The binder in this series covers a mostly helical patch of Antitermination protein. Tryptophans, alanines, valines, methionines and a cysteine give the patch a greasy character, while lysines, aspartates, a histidine and a polar loop offer charges and hydrogen bonds.

The target sequence is: MRDIQMVLERWGAWAANNHEDVTWSSIAAGFKGLIPSKVKSRPQCCDDDAMIICGCMARLKKNNSDLHDLLVDYYVVGMTFMSLAGKHCCSDGYIGKRLQKAEGIIEGMLMALDIRLEMDIVVNNSN

The starting design, a 63-residue minibinder, is: MTPLEELERRVREFAADLNEVIEKLSQTLDEEERRNLMARKELHREYLKGAQRDLYEYQKANQ

The predicted pose of the binder on its target:
């Protein structure tokens, strides 16, 4: 059984790094590796896995943009349940239910297409 | 709507979404909000690339 939360955490870290952005003075000098550990430094997925997840996210955006935006806010931006609840004027529990629904939709897409990710192997081997 | 017309519409929709993010980025001064918008910009670039590839593959298969 796939840990969809771990998959989305690694994808979110990949998306947050912004490979096309022009912070070239910092990135070109390799300063990215010198950033303090309190900056988002979670393990990323490989580019191939990221492209697969982006395809699922594109489909989700077309069918339910609110759930798409919720996944981006939580996994890419890193908003907490409390921040999201405040933004949407609702309870933490409601945010949790919506997040679980969005996660399930992405997992269902991967299952329906019989997709295997490199992350599936890495997660199993990192014990 | 024909499959070709639907694929062309998807390309136009994601291109419009990307342009909207770029416009928001040009109007935003807060560093944290800019960082978040830059990540959203890169995601929409990927969505657009995917839609363009789907259109290309359809046109190639139906030549």
């Amino acid at each position: 059984m796939r840990d969809i939360q771990m998959v989305l955490e690694r994808w979110g870290a990949w998306a947050a790094n912004n490979h096309e952005d022009v912070t070239w003075s910092s990135i070109a000098a390799g300063f990215k590796g010198l950033i303090p550990s309190k900056v988002k430094s979670r393990p990323q997925c490989c580019d191939d896995d990221a492209m697969i997840i982006c395809g699922c996210m594109a489909r989700l955006k077309k069918n339910n943009s609110d759930l798409h935006d919720l996944l981006v806010d939580y996994y890419v931006v890193g908003m907490t349940f409390m921040s999201l609840a405040g933004k949407h004027c609702c309870s933490d529990g409601y945010i949790g239910k919506r997040l679980q629904k969005a996660e399930g939709i992405i997992e269902g897409m991967l299952m329906a297409l019989d997709i295997r990710l490199e992350m599936d192997i890495v997660v199993n081997n990192s014990n | 709507m024909t499959p070709l017309e639907e694929l062309e519409r998807r390309v136009r929709e994601f291109a419009a979404d990307l342009n909207e993010v770029i416009e928001k980025l040009s109007q935003t001064l807060d560093e944290e909000e800019r960082r978040n918008l830059m990540a959203r910009k890169e995601l929409h670039r990927e969505y657009l690339k995917g839609a363009q590839r789907d259109l290309y593959e359809y046109q190639k298969a139906n030549q």

At the start, the binder's second helix supplies most of the interface, through N36, R40, E42, L43, H44, E46 and Y47. On its first helix, F14 rests against the target's A58 and R10 lies near the target's K62. Every structure and every change in binding described here comes from a computer prediction, with nothing measured at the bench. Each variant is made from, and compared with, the best design so far, called the incumbent.

The first swap is Y47W, on the binder's second helix, and it ranks far worse. The original tyrosine nestles among the target's C54, M57, A58 and H68, and hydrogen bonds to that histidine. With tryptophan, the binder can no longer be placed reliably. The double ring may be too bulky for the space, and it lacks the tyrosine's hydroxyl.

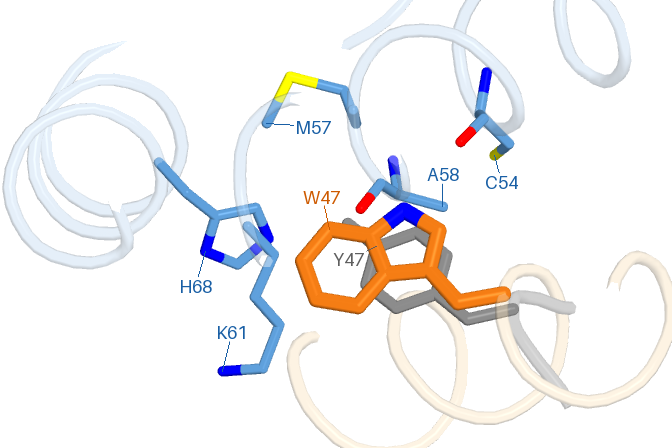
Y47W laid onto the incumbent's pose, with the old side chain in gray, the new one in orange and target residues C54, M57, A58, K61 and H68 in blue. Here and below, any dashes link polar atoms that lie close in one sampled model; the text follows the consensus of the predictions, so the two can differ.

With R10G, M38F and R40G together, computed binding goes down. The binder's M38 has no steady partner, but its R40 forms salt bridges with the target's D69 and D73 and leans on V72. Glycine offers no side chain for that job and tends to loosen helices. Either could matter, though the variant's pose is uncertain and the swaps cannot be judged separately.

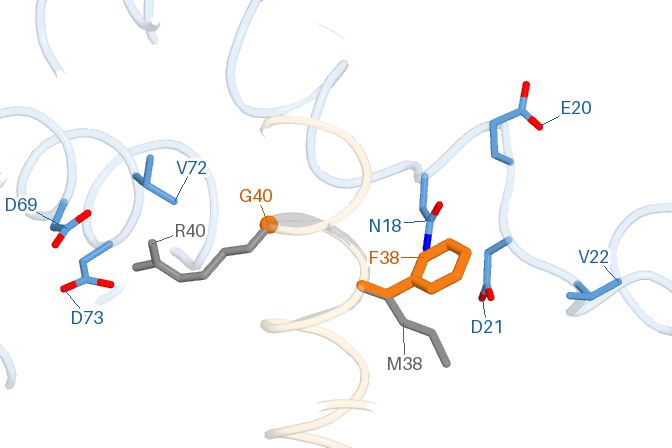
R40G and M38F overlaid on the incumbent's pose, near target residues including N18, E20, D69, V72 and D73.

Y47R is predicted to be very damaging. A flexible, positively charged chain replaces the ring that lies against the target's C54, M57 and A58, and no dependable pose emerges. Arginine probably suits this largely nonpolar spot poorly, particularly with the target's K61 nearby.

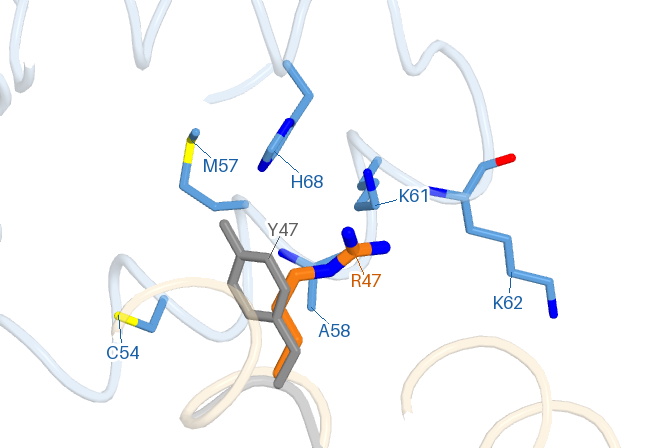
Y47R set on the incumbent's pose, beside target residues C54, M57, A58, K61, K62 and H68.

E42F, also on the second helix, ranks far better and becomes the incumbent. The glutamate lay against the target's E20, another acid, whereas phenylalanine settles onto the target's W14, A15, N18 and H19. A broad, neutral ring plausibly covers this junction of helix and loop more comfortably. Elsewhere, the binder's A39 now meets the target's H19, and its R10 comes near the like-charged R59 of the target.

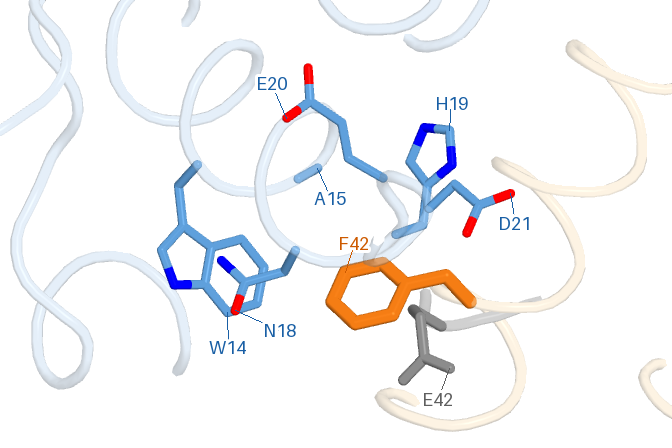
E42F with target residues W14, A15, N18, H19, E20 and D21.

The next variant combines F42E, Y47R and G50E, and computed binding goes down steeply. It removes the rings that the binder sets against the target's W14 and H68, and adds an acid at a position with no steady contact. Its placement is unreliable. Glutamate at 42 and arginine at 47 have each fared poorly in single comparisons, so little can be concluded about G50E.

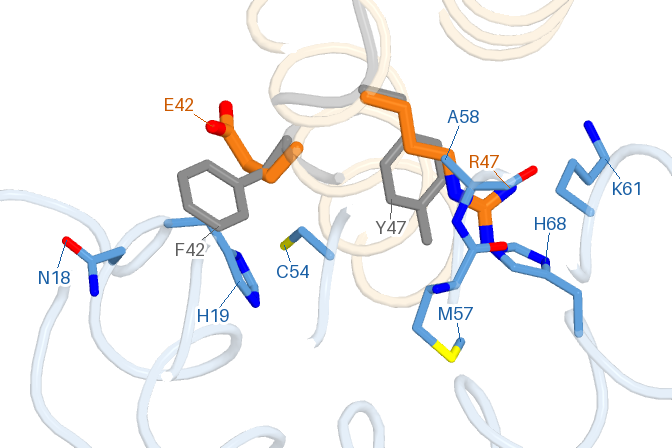
Y47R and F42E laid onto the incumbent's pose, with target residues including N18, H19, C54, M57 and H68.

D17R, A39H and F42L together rank far worse. In the incumbent, the binder's D17 forms a salt bridge with the target's K61, while its A39 and F42 both touch the target's H19. Reversing a charge, enlarging a small residue and giving up a ring could each be costly, but with no trustworthy pose the blame cannot be divided.

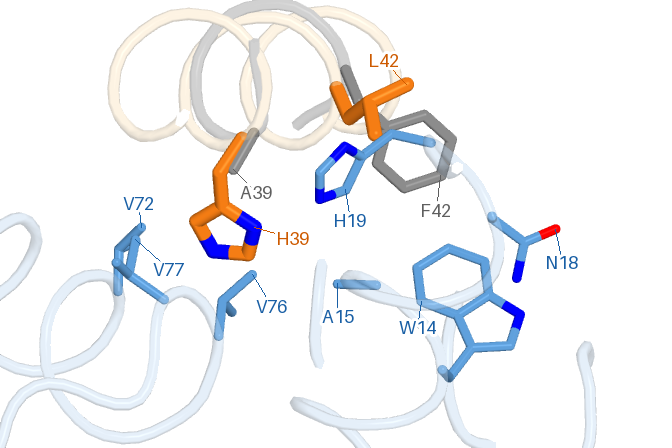
F42L and A39H on the incumbent's pose, with target residues W14, A15, N18, H19, V72, V76 and V77.

E46I, a helical turn along from the binder's F42, is predicted to be advantageous and is carried forward. The incumbent's glutamate touches only W14 of the target, while isoleucine reaches M51 and C54 as well. These are nonpolar neighbours, so a hydrocarbon side chain is likely a better match than a carboxylate that prefers water. The gain comes even though the binder's H44 loses a hydrogen bond to the target's K61.

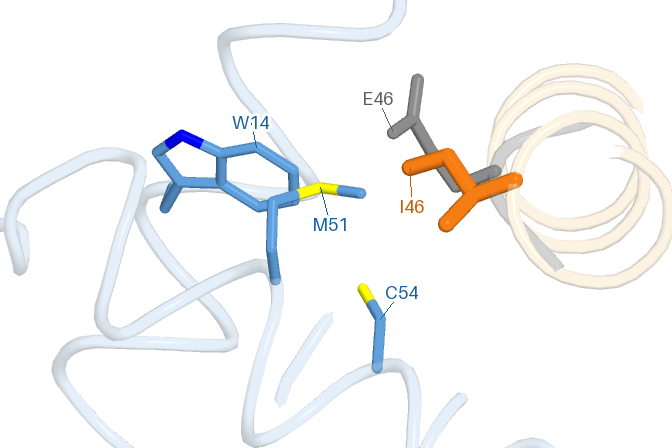
E46I among target residues W14, M51 and C54.

On the first helix, D17V ranks worse. Both the aspartate and the valine only graze the target's K61, so the local contacts explain little. Losing a negative charge near that lysine may contribute, as may the loss of contact between the binder's R40 and the target's V72.

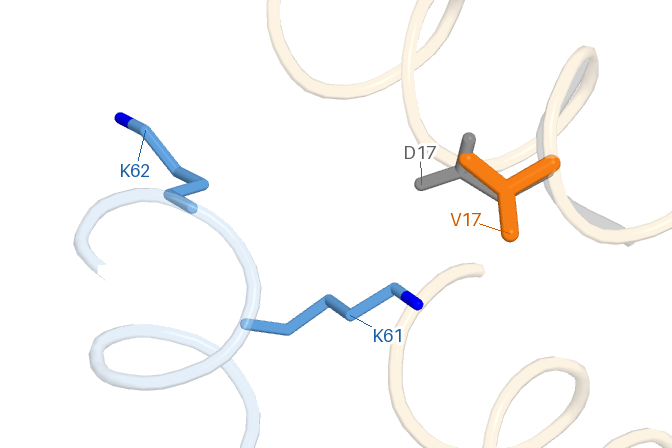
D17V next to target residues K61 and K62.

Combining A39E, F42I and I46M is predicted to be severely damaging. The binder residues being replaced together cover the target's W14, N18, H19, M51 and C54, and the variant has no convincing placement. Losing the ring at 42 is a reasonable suspect, although the new acid or the more flexible methionine could also be responsible.

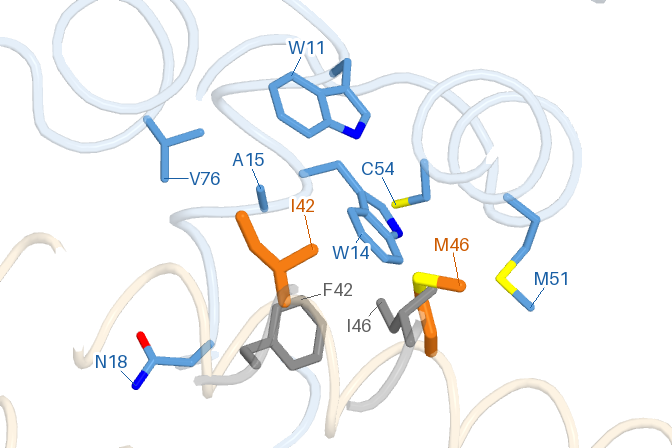
F42I and I46M with target residues W11, W14, A15, N18, M51, C54 and V76.

With Y47N, computed binding goes down sharply. Asparagine can form hydrogen bonds, but it is much shorter than tyrosine and probably cannot both cover the target's C54, M57 and A58 and reach H68. The predicted pose is too uncertain to confirm this.

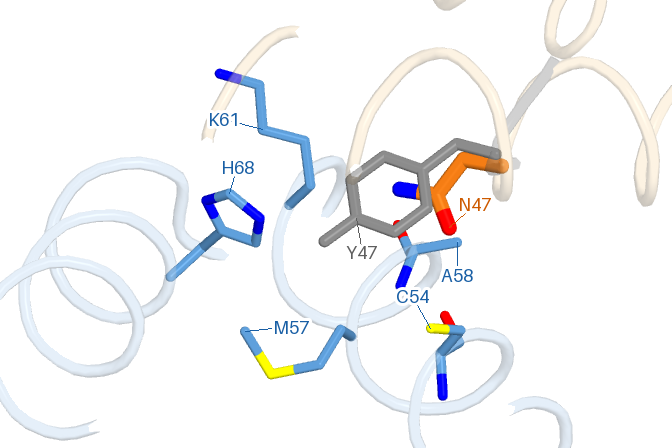
Y47N overlaid on the incumbent's pose, among target residues C54, M57, A58, K61 and H68.

Y47F, which removes only the hydroxyl, ranks far worse. The ring still sits against the target's C54, M57, A58 and H68, and even touches K61, but the hydrogen bond to H68 is gone. The binder's F14 also parts from the target's K61. This small chemical change suggests that filling the space is not enough: the site seems to need the ring and its hydroxyl together, which none of the other replacements offers either.

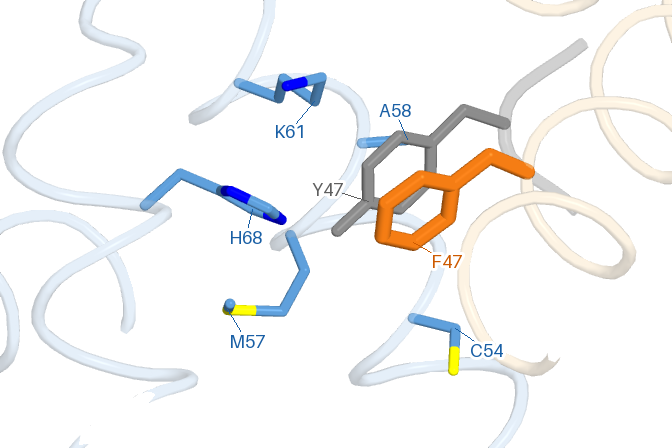
Y47F against target residues C54, M57, A58, K61 and H68.

R10D, R40K and H44A arrive together, and computed binding goes up, so all three join the incumbent. The binder's R10 had no steady partner by this stage, whereas D10 rests on the target's oppositely charged K62. Lysine at 40 keeps the arginine's salt bridge to the target's D73 and its contact with V72, gives up D69, and remains near the like-charged K87. Alanine at 44 leaves the target's K61, which now meets the binder's Y47 and forms a salt bridge with its D17. Removing the histidine may make room for that arrangement, but no single swap can claim the credit.

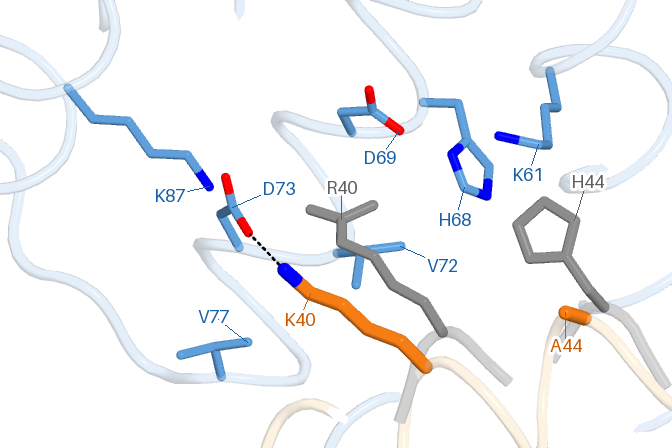
R40K and H44A with target residues K61, H68, D69, V72, D73, V77 and K87.

Y47K is predicted to be highly damaging. The tyrosine it replaces now lies against the target's K61 as well as its earlier partners, and without it the binder has no reliable position. Lysine supplies neither ring nor hydroxyl, and would presumably bring one positive charge close to another.

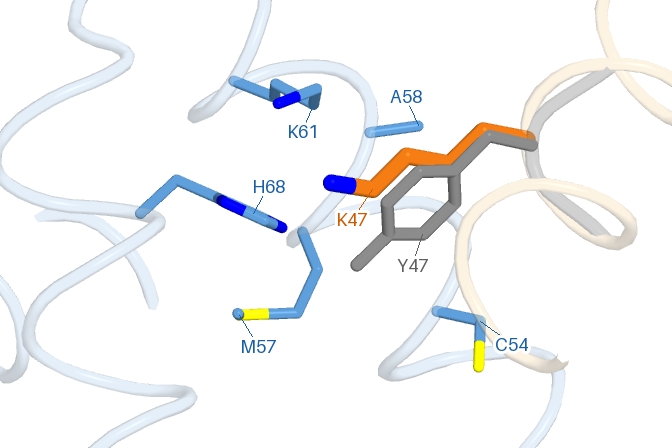
Y47K laid onto the incumbent's pose, with target residues C54, M57, A58, K61 and H68.

F14R, on the first helix, is predicted to be tolerated, ranking about level with the incumbent, which stays. Phenylalanine lies across the target's A58, K61 and K62, while arginine merely brushes the lysines, and the binder's D17 and Y47 lose some packing too. The contacts do not explain why this costs so little.

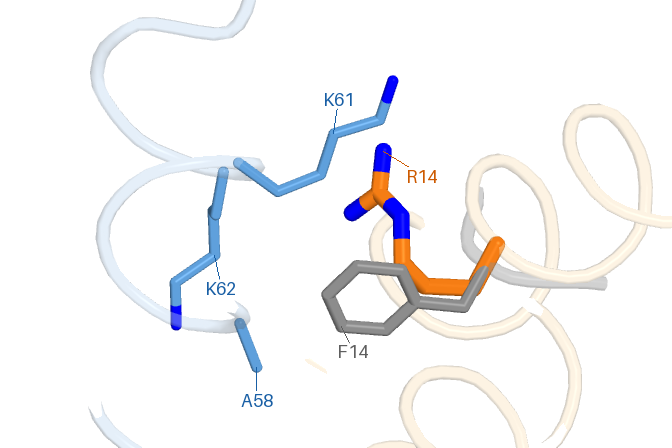
F14R beside target residues A58, K61 and K62.

Reversing a charge with K40D sends computed binding far down. Lysine pairs with the target's D73 and lies along V72, but the short aspartate loses the salt bridge and hardly reaches the valine. Repulsion from D73 is a likely cause. The disturbance also spreads along the helix, separating the binder's F42 from the target's H19 and the binder's L43 from the target's A15.

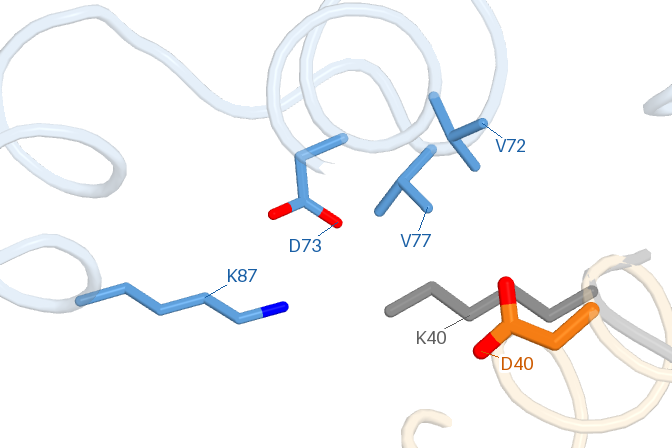
K40D with target residues V72, D73, V77 and K87.

E31L leaves computed binding about where it was and is not kept. Neither glutamate nor leucine at this second-helix position makes steady contact with the target. Trading an acid for a hydrocarbon helped at position 46, but here there seems to be no surface for the new side chain to cover.

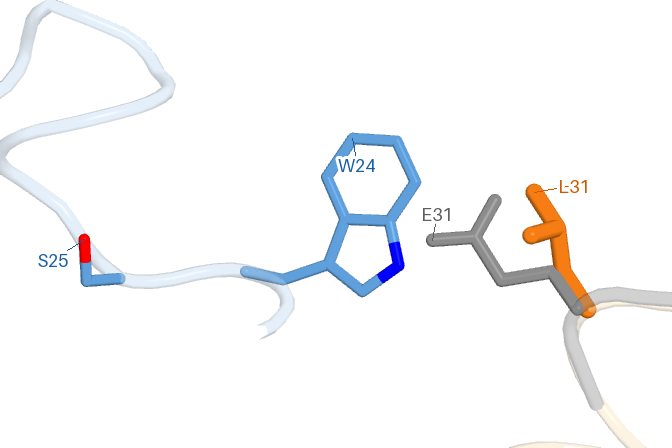
E31L shown with target residues W24 and S25.

The L43F variant ranks far worse. Leucine fits against the target's W11, A15 and V72, and phenylalanine keeps those neighbours while adding C54 and V76. However, the binder's K40 loses its hold on the target's V72 and D73, and the salt bridge from the binder's D17 to the target's K61 breaks. The larger ring may act as a wedge, touching more of the target while displacing other interactions.

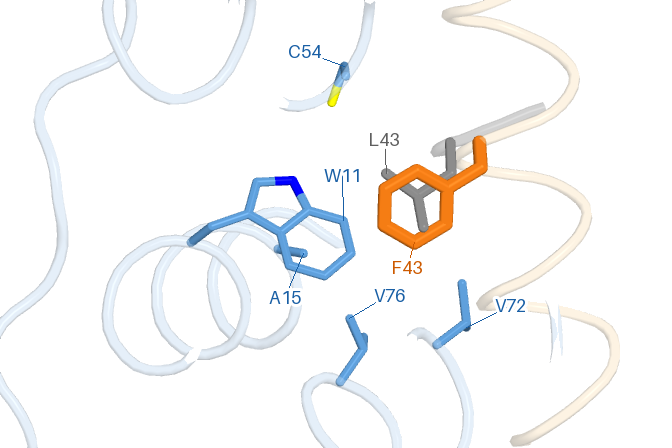
L43F among target residues W11, A15, C54, V72 and V76.

R35L, on the second helix, ranks about the same, so the incumbent keeps its arginine. That side chain only skims the target's H19, whereas leucine lies against H19 and W24, with a backbone hydrogen bond to H19. The added contacts bring no clear predicted benefit, for reasons the structure does not reveal.

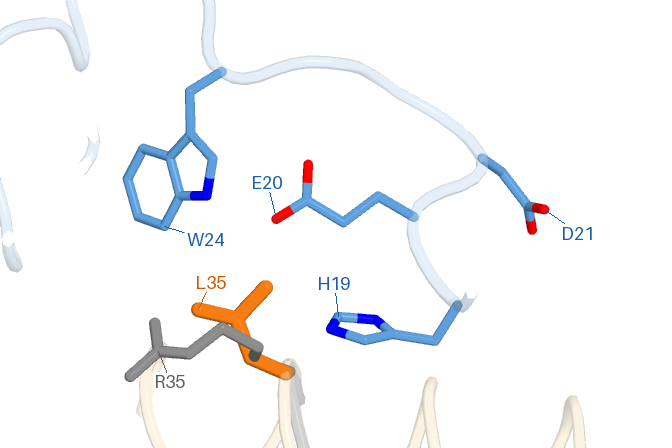
R35L near target residues H19, E20, D21 and W24.

The best design overall carries R10D, R40K, E42F, H44A and E46I. It ranks far better than the start, and its interface is predicted with confidence.

Its sequence is: MTPLEELERDVREFAADLNEVIEKLSQTLDEEERRNLMAKKFLARIYLKGAQRDLYEYQKANQ

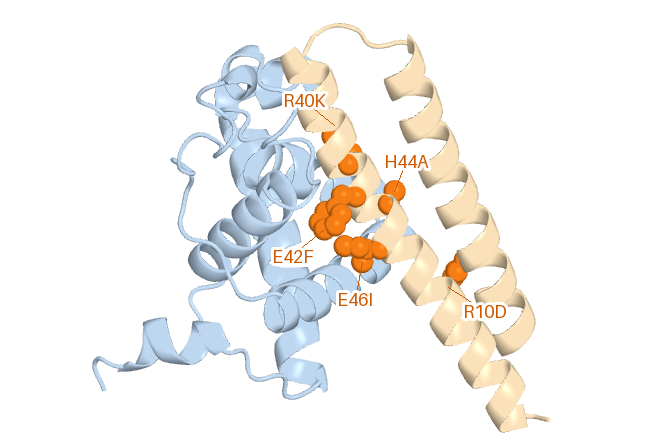
The whole final complex, with the target in pale blue, the binder in pale orange and the side chains that differ from the start as orange spheres.

Against this target, the predictions favor a binder helix with a closely fitted, mostly nonpolar face. They call for tyrosine at binder position 47, with its ring on the target's C54, M57 and A58 and a hydrogen bond to H68. They prefer phenylalanine at 42, over the target's W14 and the adjoining loop, and isoleucine at 46, against the target's W14, M51 and C54. At 43, leucine suits the space by the target's W11, A15 and V72 much better than phenylalanine does.

Around that core, the predictions favor complementary charges: lysine or arginine at binder position 40, facing the target's D73, and aspartate at 17, near the target's K61. Aspartate at 10 and alanine at 44 are supported only as part of a combined change, while the swaps tried at 14, 31 and 35 make little difference. The things to avoid, by these predictions, are acids at binder positions 40, 42 and 46, a bulky ring at 43, and giving up the tyrosine at 47, even for phenylalanine.